User: The target is a MurR/RpiR family transcriptional regulator from the Rhizobium/Agrobacterium group, and the binder is a 94-residue minibinder.
Target sequence: MEAKAEVQKPKTVLDLESMLAVQGVTLSFRQERVARFAVAYPEIVAFGTANSLAVRCSVTQSTVVRLAISLGFESYREFRRVFRQHVKVNATYR
Starting binder, the first template: SDDDDKRPVTVYVELKKDDDGKVKPIFVAFKDKKSAEKYDAKIDIDYDEDTKTATVTLTLVNKKTGKKKGEKTQTVTVDPEEDDGTADQEFIIN

This is the structural model for those sequences.
């Protein structure tokens, strides 16, 4: 009965921002740092890799991958897809 | 002039091998908005099943003039058993 209260995979950047505001997700201090950076700079996530995000946040790549798992994603690439969809809505490309 | 800008044009590309066995771009984005407004990115992919190697040629074409700004060819491994058959590339075109 409480499964949706534990962790729900955010579908949008705004979902993730909302989850961080209410602290309904169990994240480590370093994972939270990464998540907050990603919400603030979604294009950096969309255009980067797990390693580049880790460097920007002064954490390990393992921390970044574990954040994605903690949020309910199956992989970092699935986590990044949320941000790639976000920038497609707000940017022009060919 | 616009084509005399010495700053490189950066394009991010994500490839995926689909169920039909074809390798296609599933994400294409310019690093900066001004490049996205000015150029089209045309992508040609030749995939070698034996080596699991995609040879990708990205051509920048000015949207207004149709004139080729530049092009670059890069290779990347696309293994259907790794990363859900996806691969990232970054093209930097002078």
């Amino acid at each position: 009965m409480e499964a949706k209260a534990e962790v729900q995979k955010p579908k949008t950047v705004l979902d993730l921002e909302s989850m961080l505001a209410v602290q309904g997700v169990t994240l480590s201090f370093r994972q939270e740092r990464v998540a907050r950076f990603a919400v603030a700079y979604p294009e950096i996530v969309a255009f980067g890799t797990a390693n580049s995000l880790a460097v920007r946040c002064s954490v390990t790549q393992s921390t970044v991958v574990r954040l994605a798992i903690s949020l309910g994603f199956e992989s970092y690439r699935e986590f990044r897809r949320v941000f790639r969809q976000h920038v497609k809505v707000n940017a022009t490309y060919r | 002039s616009d084509d005399d800008d010495k700053r490189p044009v950066t394009v991010y590309v994500e490839l995926k091998k689909d169920d039909d066995g074809k390798v296609k771009p599933i994400f294409v984005a310019f690093k900066d908005k001004k490049s996205a407004e000015k150029y089209d990115a045309k992508i040609d992919i030749d995939y070698d099943e034996d080596t699991k190697t995609a040879t990708v040629t990205l051509t920048l074409v000015n949207k207004k003039t149709g004139k080729k700004k530049g092009e670059k060819t890069q290779t990347v491994t696309v293994d259907p058993e790794e990363d859900d058959g996806t691969a990232d590339q970054e093209f930097i075109i002078n």
All structures and outcomes here are computed, not measured: each sequence change is judged by how a structure prediction model scores the modelled interface. The first candidate carries Y12E/F27M, on two neighboring strands of the binder. How does it do?

Expert: It shows a large predicted loss, so the starting design stays the template. There, binder Y12 packs against target F47, and binder F27 covers F47, R84 and V87. With E12 and M27 the model no longer settles on a reliable pose, so no new contacts can be read. A likely reason is that a charged side chain at 12 suits the greasy ring of F47 poorly, but the pair can't be separated.

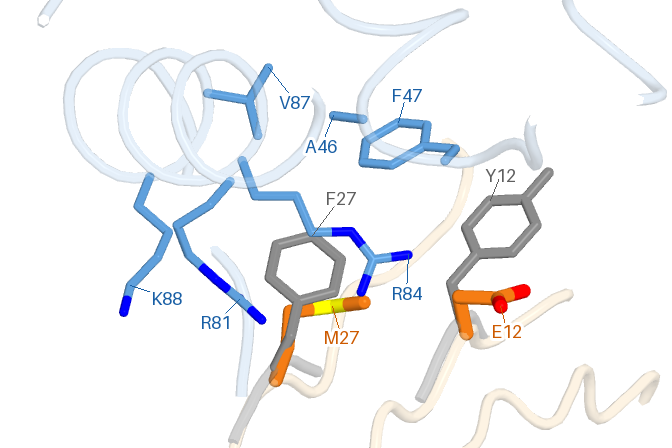
Y12E/F27M near target F47, R84 and V87, with the old side chains in gray, the new ones in orange and the target's residues in blue. Each close-up shows one of several predicted models, with close polar atoms joined by dashes; the text follows the consensus of the predictions, so the two can differ.

User: Next is T10S/Y12Q/F27W, on the same two strands. What happens?

Expert: Predicted binding is improved, plainly, and this candidate becomes the template. Binder W27 keeps F27's contacts with target F47, R84 and V87, adds A46, and its side chain hydrogen-bonds to the backbone of R84. Q12 still packs on F47, while position 10 has no steady contact before or after. The pose also shifts: P25 reaches Y93, V28 reaches A91 and K31 reaches F47, while E14 and D88 lose their salt bridges with R77. The larger aromatic surface of tryptophan probably helps, though the three substitutions are not tested apart.

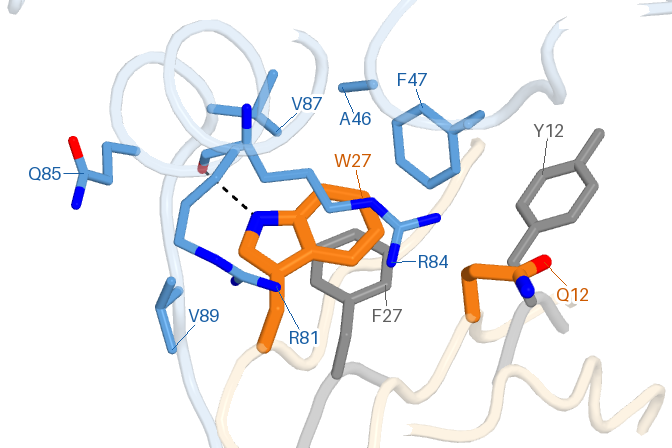
Y12Q and F27W beside target A46, F47, R84 and V87.

User: From that template, W27R/E81D changes the strand residue W27 and a loop residue. Where does it land?

Expert: Far below the template, which stays. Binder W27 spans target A46, F47, R84 and V87, whereas E81 has no steady contact to lose. The model gives no dependable pose for the variant. Arginine brings a positive charge close to target R84 in place of a neutral aromatic ring, which plausibly accounts for much of the loss.

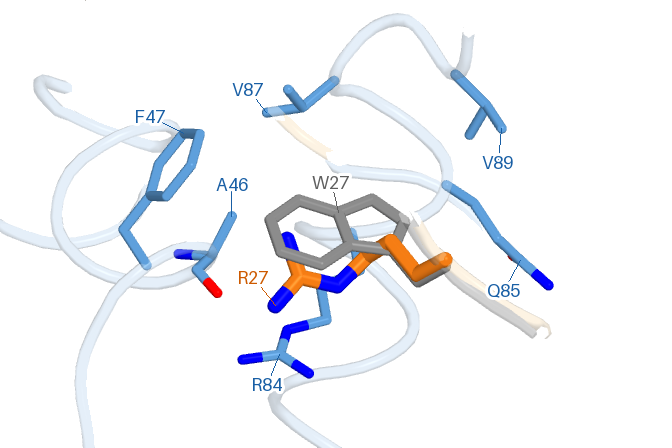
W27R beside target A46, F47, R84 and V87, laid onto the template's pose.

User: And W27R/I43E/T86I, which spreads across three strands?

Expert: Computed binding goes down by a wide margin, and the template is kept. Besides W27's contacts, this candidate puts at stake I43, which packs on target Y93 and pairs backbone to backbone with T92 and R94, and T86, which hydrogen-bonds to R77. No trustworthy pose remains. Isoleucine at 86 has no polar group in its side chain to replace that hydrogen bond, but with three changes the blame can't be divided.

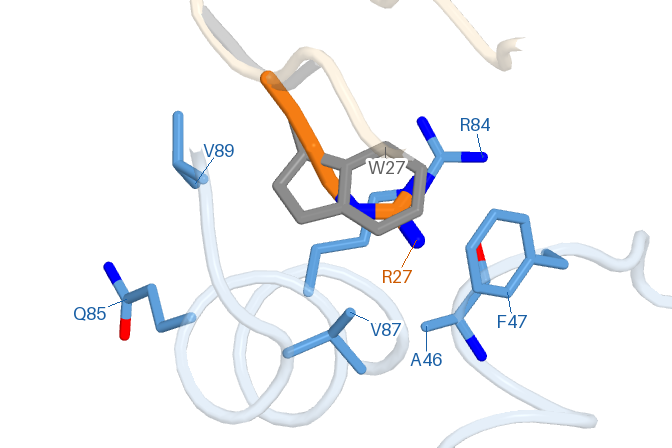
W27R near target A46, F47, R84 and V87, laid onto the template's pose.

User: What about A29G/A36E/D44Y, in strand 2, a loop and strand 3?

Expert: This one scores below the template, a plain loss rather than a collapse, and is set aside. G29 has only a faint contact with target F47 and V89, where A29 packed on F47. E36 now packs on V89. Y44 still packs on R94 but loses D44's salt bridge with it, as an uncharged side chain must. Elsewhere E14 regains R77, while W27 lets go of V87. The missing charge pair may matter, but the contacts don't single out a culprit.

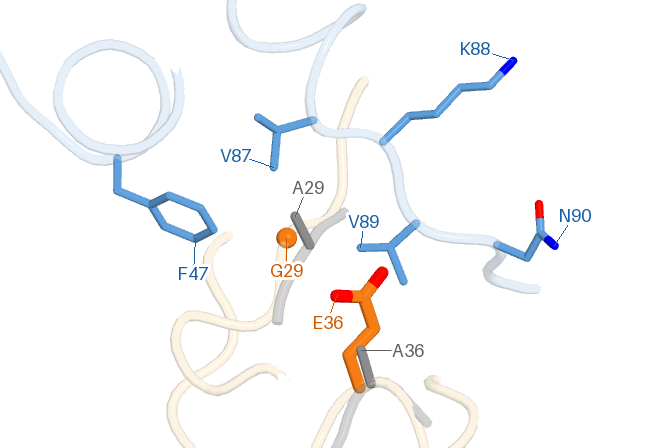
A29G and A36E near target F47, V89 and N90.

User: Then K31M/A41S/T86I: a loop residue and two strand residues. How does it fare?

Expert: A large predicted loss, so the template stands. In the template, binder K31 packs on target F47, A41 pairs through its backbone with T92, and T86 hydrogen-bonds to R77. The variant has no reliable pose to compare. Losing the polar side chain at 86, opposite a charged arginine, is one plausible cause, with the other two changes still in play.

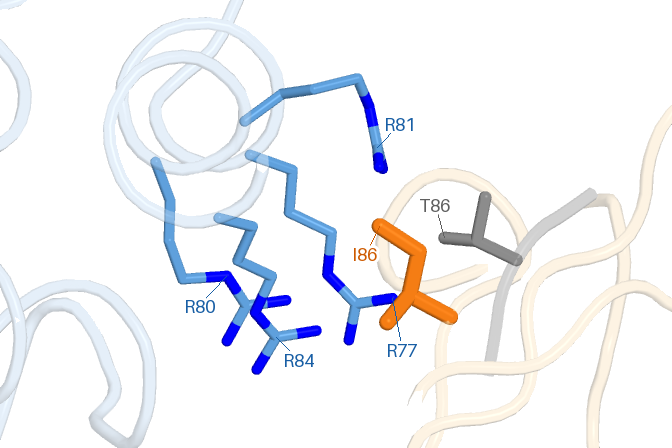
T86I facing target R77, R80, R81 and R84, laid onto the template's pose.

User: Consider W27R/D44N, on strands 2 and 3.

Expert: Predicted binding is sharply reduced, and nothing is carried forward. D44 makes a salt bridge with target R94 and W27 packs across A46, F47, R84 and V87; the model finds no firm pose once both change. Both substitutions shift the binder's charge the wrong way for nearby arginines: one adds a positive charge and the other removes a negative one.

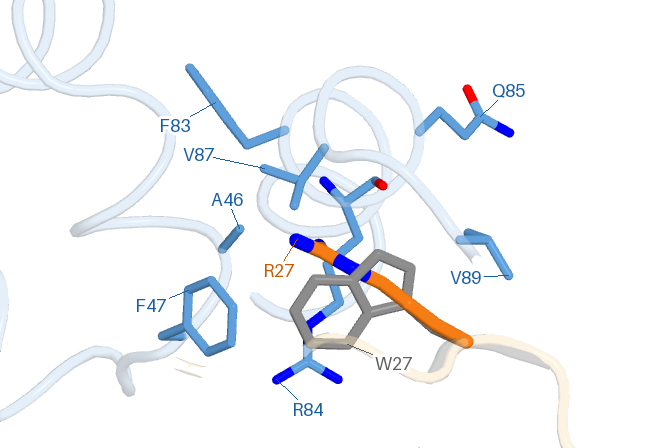
W27R near target A46, F47, R84 and V87, laid onto the template's pose.

User: How about E14G/D88T, on the two strands facing the target's arginine-rich helix?

Expert: Computed binding drops a long way, and the template is unchanged. Binder E14 bridges target R80, R81 and R84, and D88 bridges R80 and R84. Glycine and threonine carry no charge, so neither can form those salt bridges, and the modelled complex loses its defined pose. Loss of negative charge is the natural explanation, though it doesn't say which position matters more.

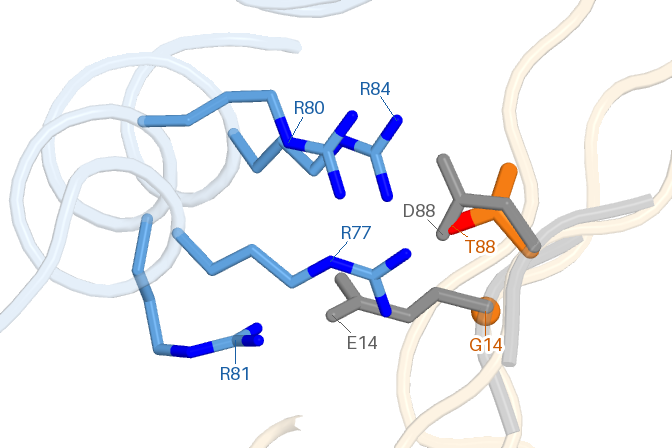
E14G and D88T facing target R77, R80, R81 and R84, laid onto the template's pose.

User: E14D/A36H keeps the negative charge at 14 and puts histidine in the loop. What is the outcome?

Expert: It falls far below the template and is dropped. D14 keeps a salt bridge with target R84 but loses those with R80 and R81, perhaps because aspartate is shorter than glutamate. H36 packs on N90, which A36 only grazed. The pose moves too: Q12 gains a hydrogen bond to R84 and D88 reaches R77, but W27 loses V87, and A41 and I43 lose their backbone pairing with T92.

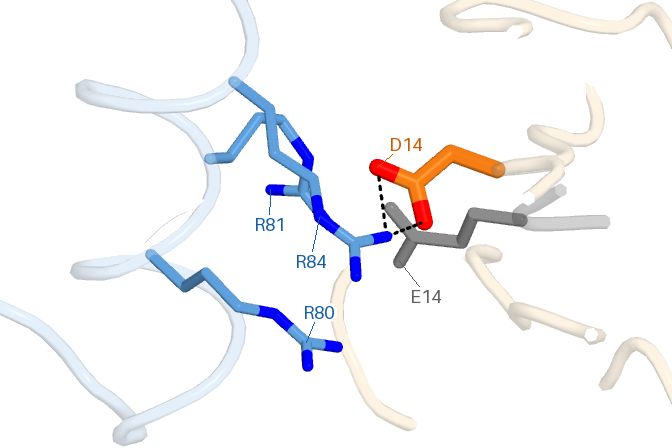
E14D facing target R80, R81 and R84.

User: Now E14L/A29N, on strands 1 and 2.

Expert: Another large predicted loss; the template remains. Leucine can't replace E14's salt bridges with target R80, R81 and R84, and asparagine puts a polar side chain where A29 packs on F47. The model offers no confident arrangement of the variant. The lost charge at 14 is the simpler inference, but the two changes arrive together.

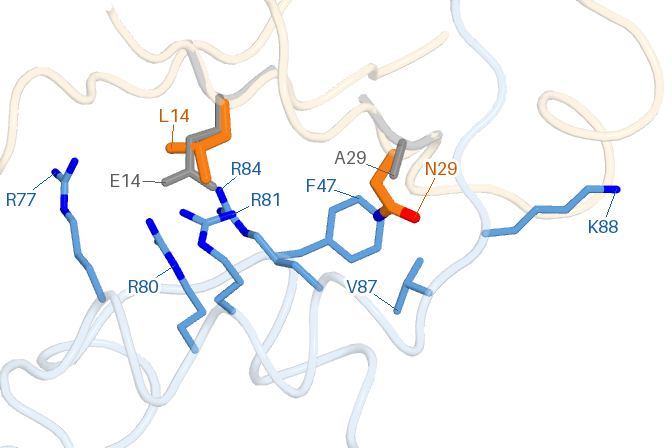
E14L and A29N near target F47, R80, R81 and R84, laid onto the template's pose.

User: A29F/A36N makes position 29 much larger and the loop residue polar. Does that help?

Expert: No, predicted binding is reduced heavily and the template holds. Small A29 sits against target F47, and A36 only skims N90. No pose can be relied on for the variant. Phenylalanine may simply be too bulky at 29, though N36 can't be ruled out as a contributor.

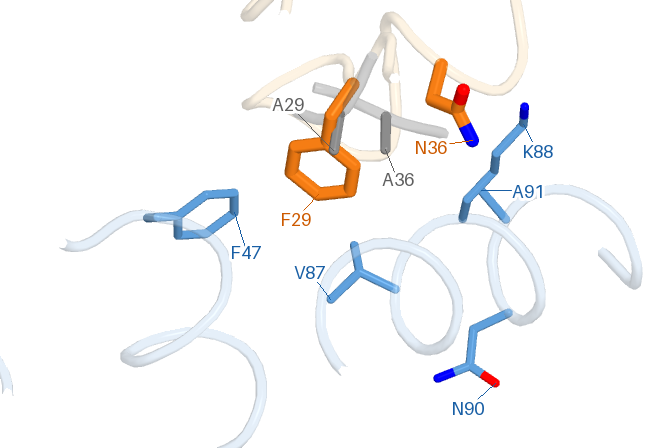
A29F and A36N near target F47, N90 and A91.

User: What does A41Y/A87Q do, on strands 3 and 6?

Expert: Predicted binding is unchanged, so the template is not replaced. Y41 has no steady contact, where A41 paired backbone to backbone with target T92, and Q87 loses a slight touch on R77. The pose shifts, with T86 now packing on R77 while P25 leaves Y93, V28 leaves A91 and I43 gives up its pairing with T92. More contacts are lost than gained, so the contacts don't explain the level result.

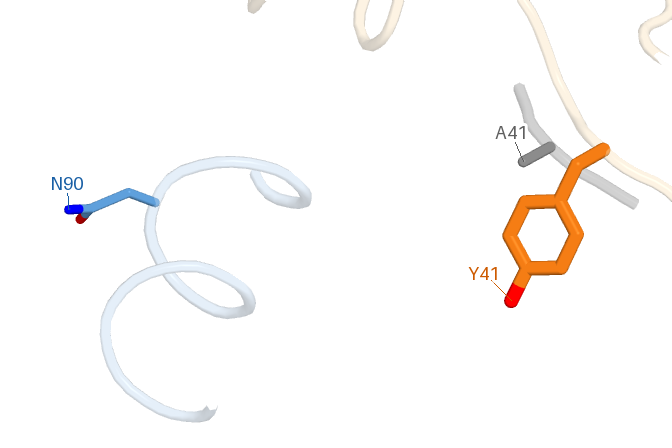
A41Y near target N90.

User: A29G/A41D combines glycine on strand 2 with aspartate on strand 3. How does it score?

Expert: It scores above the template, a plain predicted gain, and becomes the new template. D41 forms a salt bridge with target R94 in place of A41's backbone pairing with T92. G29 only lightly touches F47, N90 and A91. In the shifted pose, W27 picks up A91 and Y93 while leaving V87, and I26 pairs through its backbone with R94; P25 loses Y93 and V28 loses A91. The new charge pair at 41 is a reasonable explanation, but glycine's share is unknown.

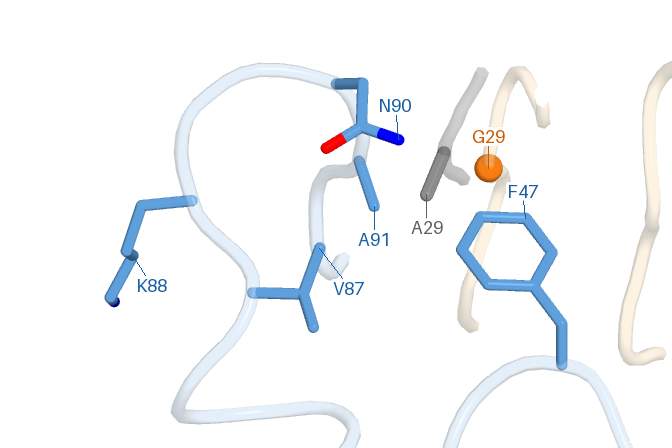
A29G near target F47, N90 and A91.

User: On this newer template, what about E14W/V28Q?

Expert: Computed binding goes far down, and the template stays. E14 bridges target R80, R81 and R84; V28 packs on R94 and pairs through its backbone with T92. The variant yields no settled pose. Tryptophan is large but uncharged, so it can't stand in for glutamate among the arginines, while the effect of Q28 remains unresolved.

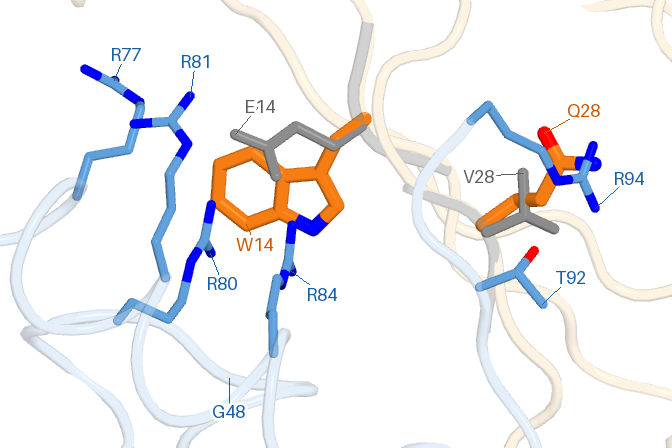
E14W and V28Q near target R80, R81, R84, T92 and R94, laid onto the template's pose.

User: And W27A/G29A, both on strand 2?

Expert: A large predicted loss, with the template retained. W27 now packs on target A46, F47, R84, A91 and Y93, and its side chain hydrogen-bonds to the backbone of R84. Alanine is too small to cover that surface, which probably explains much of the drop. G29 makes only light contacts, and the variant's pose is too uncertain to show what A29 does.

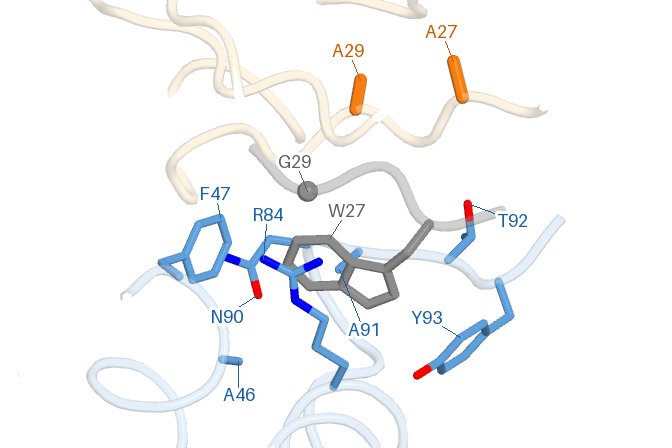
W27A and G29A near target A46, F47, R84, A91 and Y93, laid onto the template's pose.

User: I26V/W27R/F30Y changes three residues along strand 2. What is predicted?

Expert: It ends up far below the template, which is kept. I26 pairs through its backbone with target R94, as F30 does with N90, while W27 supplies the broad side-chain contact. No dependable pose survives the triple change. Arginine's positive charge beside R84 is again a likely problem; the roles of V26 and Y30 can't be isolated.

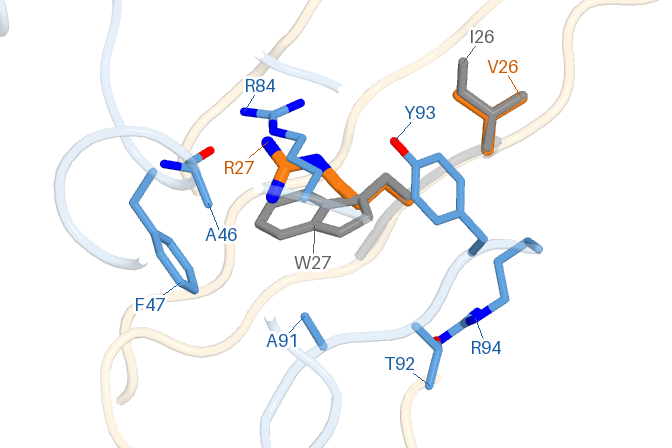
I26V and W27R near target F47, R84, Y93 and R94, laid onto the template's pose.

User: What about E14Y/F30H/K33F, on strand 1, strand 2 and a loop?

Expert: Predicted binding is greatly reduced, and the template doesn't change. E14 holds target R80, R81 and R84, F30 pairs through its backbone with N90, and K33 makes a salt bridge with E43 while packing on V89 and N90. The model can't place the variant firmly. Tyrosine and phenylalanine lack the charges those salt bridges need, a plausible cause that leaves H30's part open.

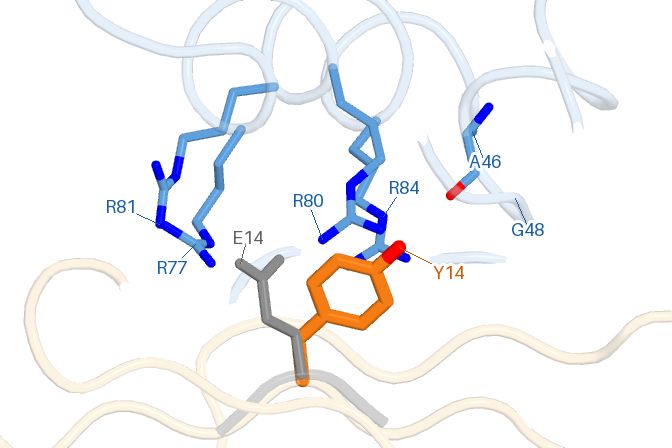
E14Y facing target R77, R80, R81 and R84, laid onto the template's pose.

User: Next, A36P/A87V, in a loop and on strand 6.

Expert: This brings a plain predicted gain and becomes the template. P36 packs on target N90 just as A36 did, and V87 adds only a slight touch on R77. Changes this small in the contacts don't explain the improvement, nor do they show which substitution is responsible.

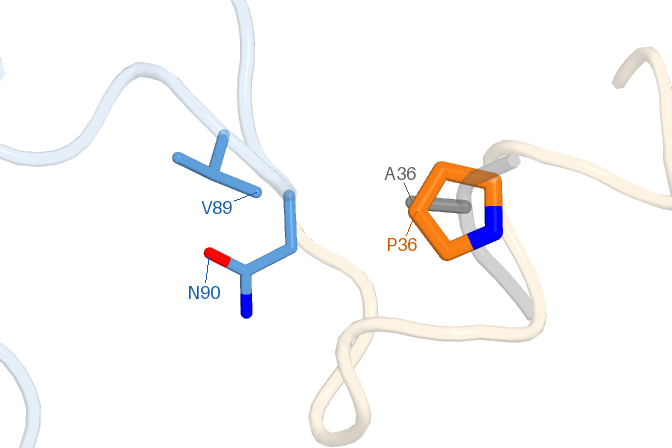
A36P near target V89 and N90.

User: And F30H/D32S, at the end of strand 2 and in the loop after it?

Expert: Computed binding falls steeply, so the template stands. H30 loses the backbone bonding with target N90 and only brushes F47; S32 loses D32's faint touch on N90. As the pose shifts, W27 leaves A91 and Y93 and I26 loses R94, although Q12, L15 and P25 gain contacts with F47, R77 and Y93. Swapping a greasy ring for a more polar one may disturb this strand, but D32S comes with it.

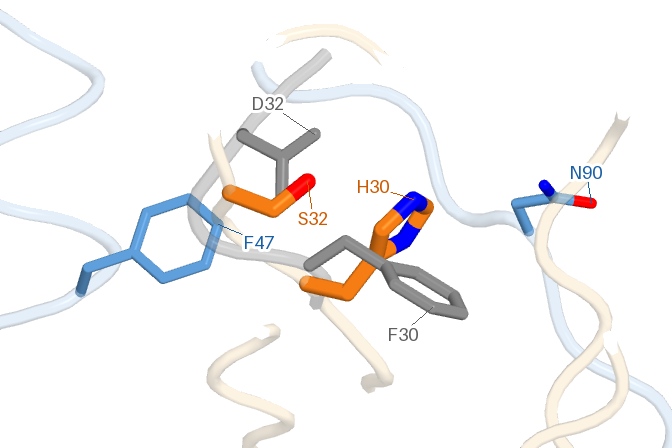
F30H and D32S near target F47 and N90.

User: Which design is best overall, and how does it compare with the start?

Expert: The best is the A36P/A87V candidate, which also carries T10S, Y12Q, F27W, A29G and A41D. It scores far above the starting design, with a confidently predicted interface.
Final binder sequence: SDDDDKRPVSVQVELKKDDDGKVKPIWVGFKDKKSPEKYDDKIDIDYDEDTKTATVTLTLVNKKTGKKKGEKTQTVTVDPEEDDGTVDQEFIIN

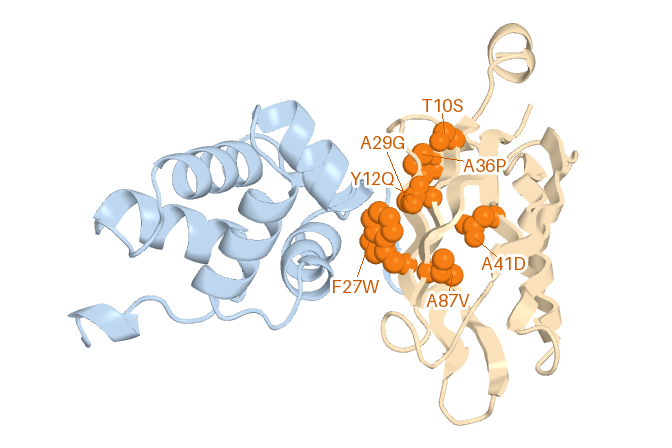
The whole final complex, with the target in pale blue, the binder in pale orange and the side chains that differ from the start as orange spheres.

User: So what does this target want from a binder?

Expert: The predictions favor a broad aromatic residue at binder position 27, against target A46, F47, R84, A91 and Y93. Tryptophan is carried forward, while every candidate with arginine, alanine or methionine there loses heavily. Facing the helix arginines R77, R80, R81 and R84, they favor negative charge: glutamate at 14, where aspartate, glycine, leucine, tryptophan and tyrosine all appear in losing candidates, and aspartate at 88. Near R94, aspartate at 41 looks useful and D44 seems worth keeping.

Position 12 tolerates glutamine against F47, and 29 seems to want a small residue, though glycine appears in both a gain and a loss. Keeping F30, T86 and K33 is the safer choice, as is proline at 36, whose benefit is unexplained. What to avoid is positive charge at 27, lost negative charge near the arginines, and bulk at 29. Because substitutions were nearly always combined, these are leanings, not proven single effects.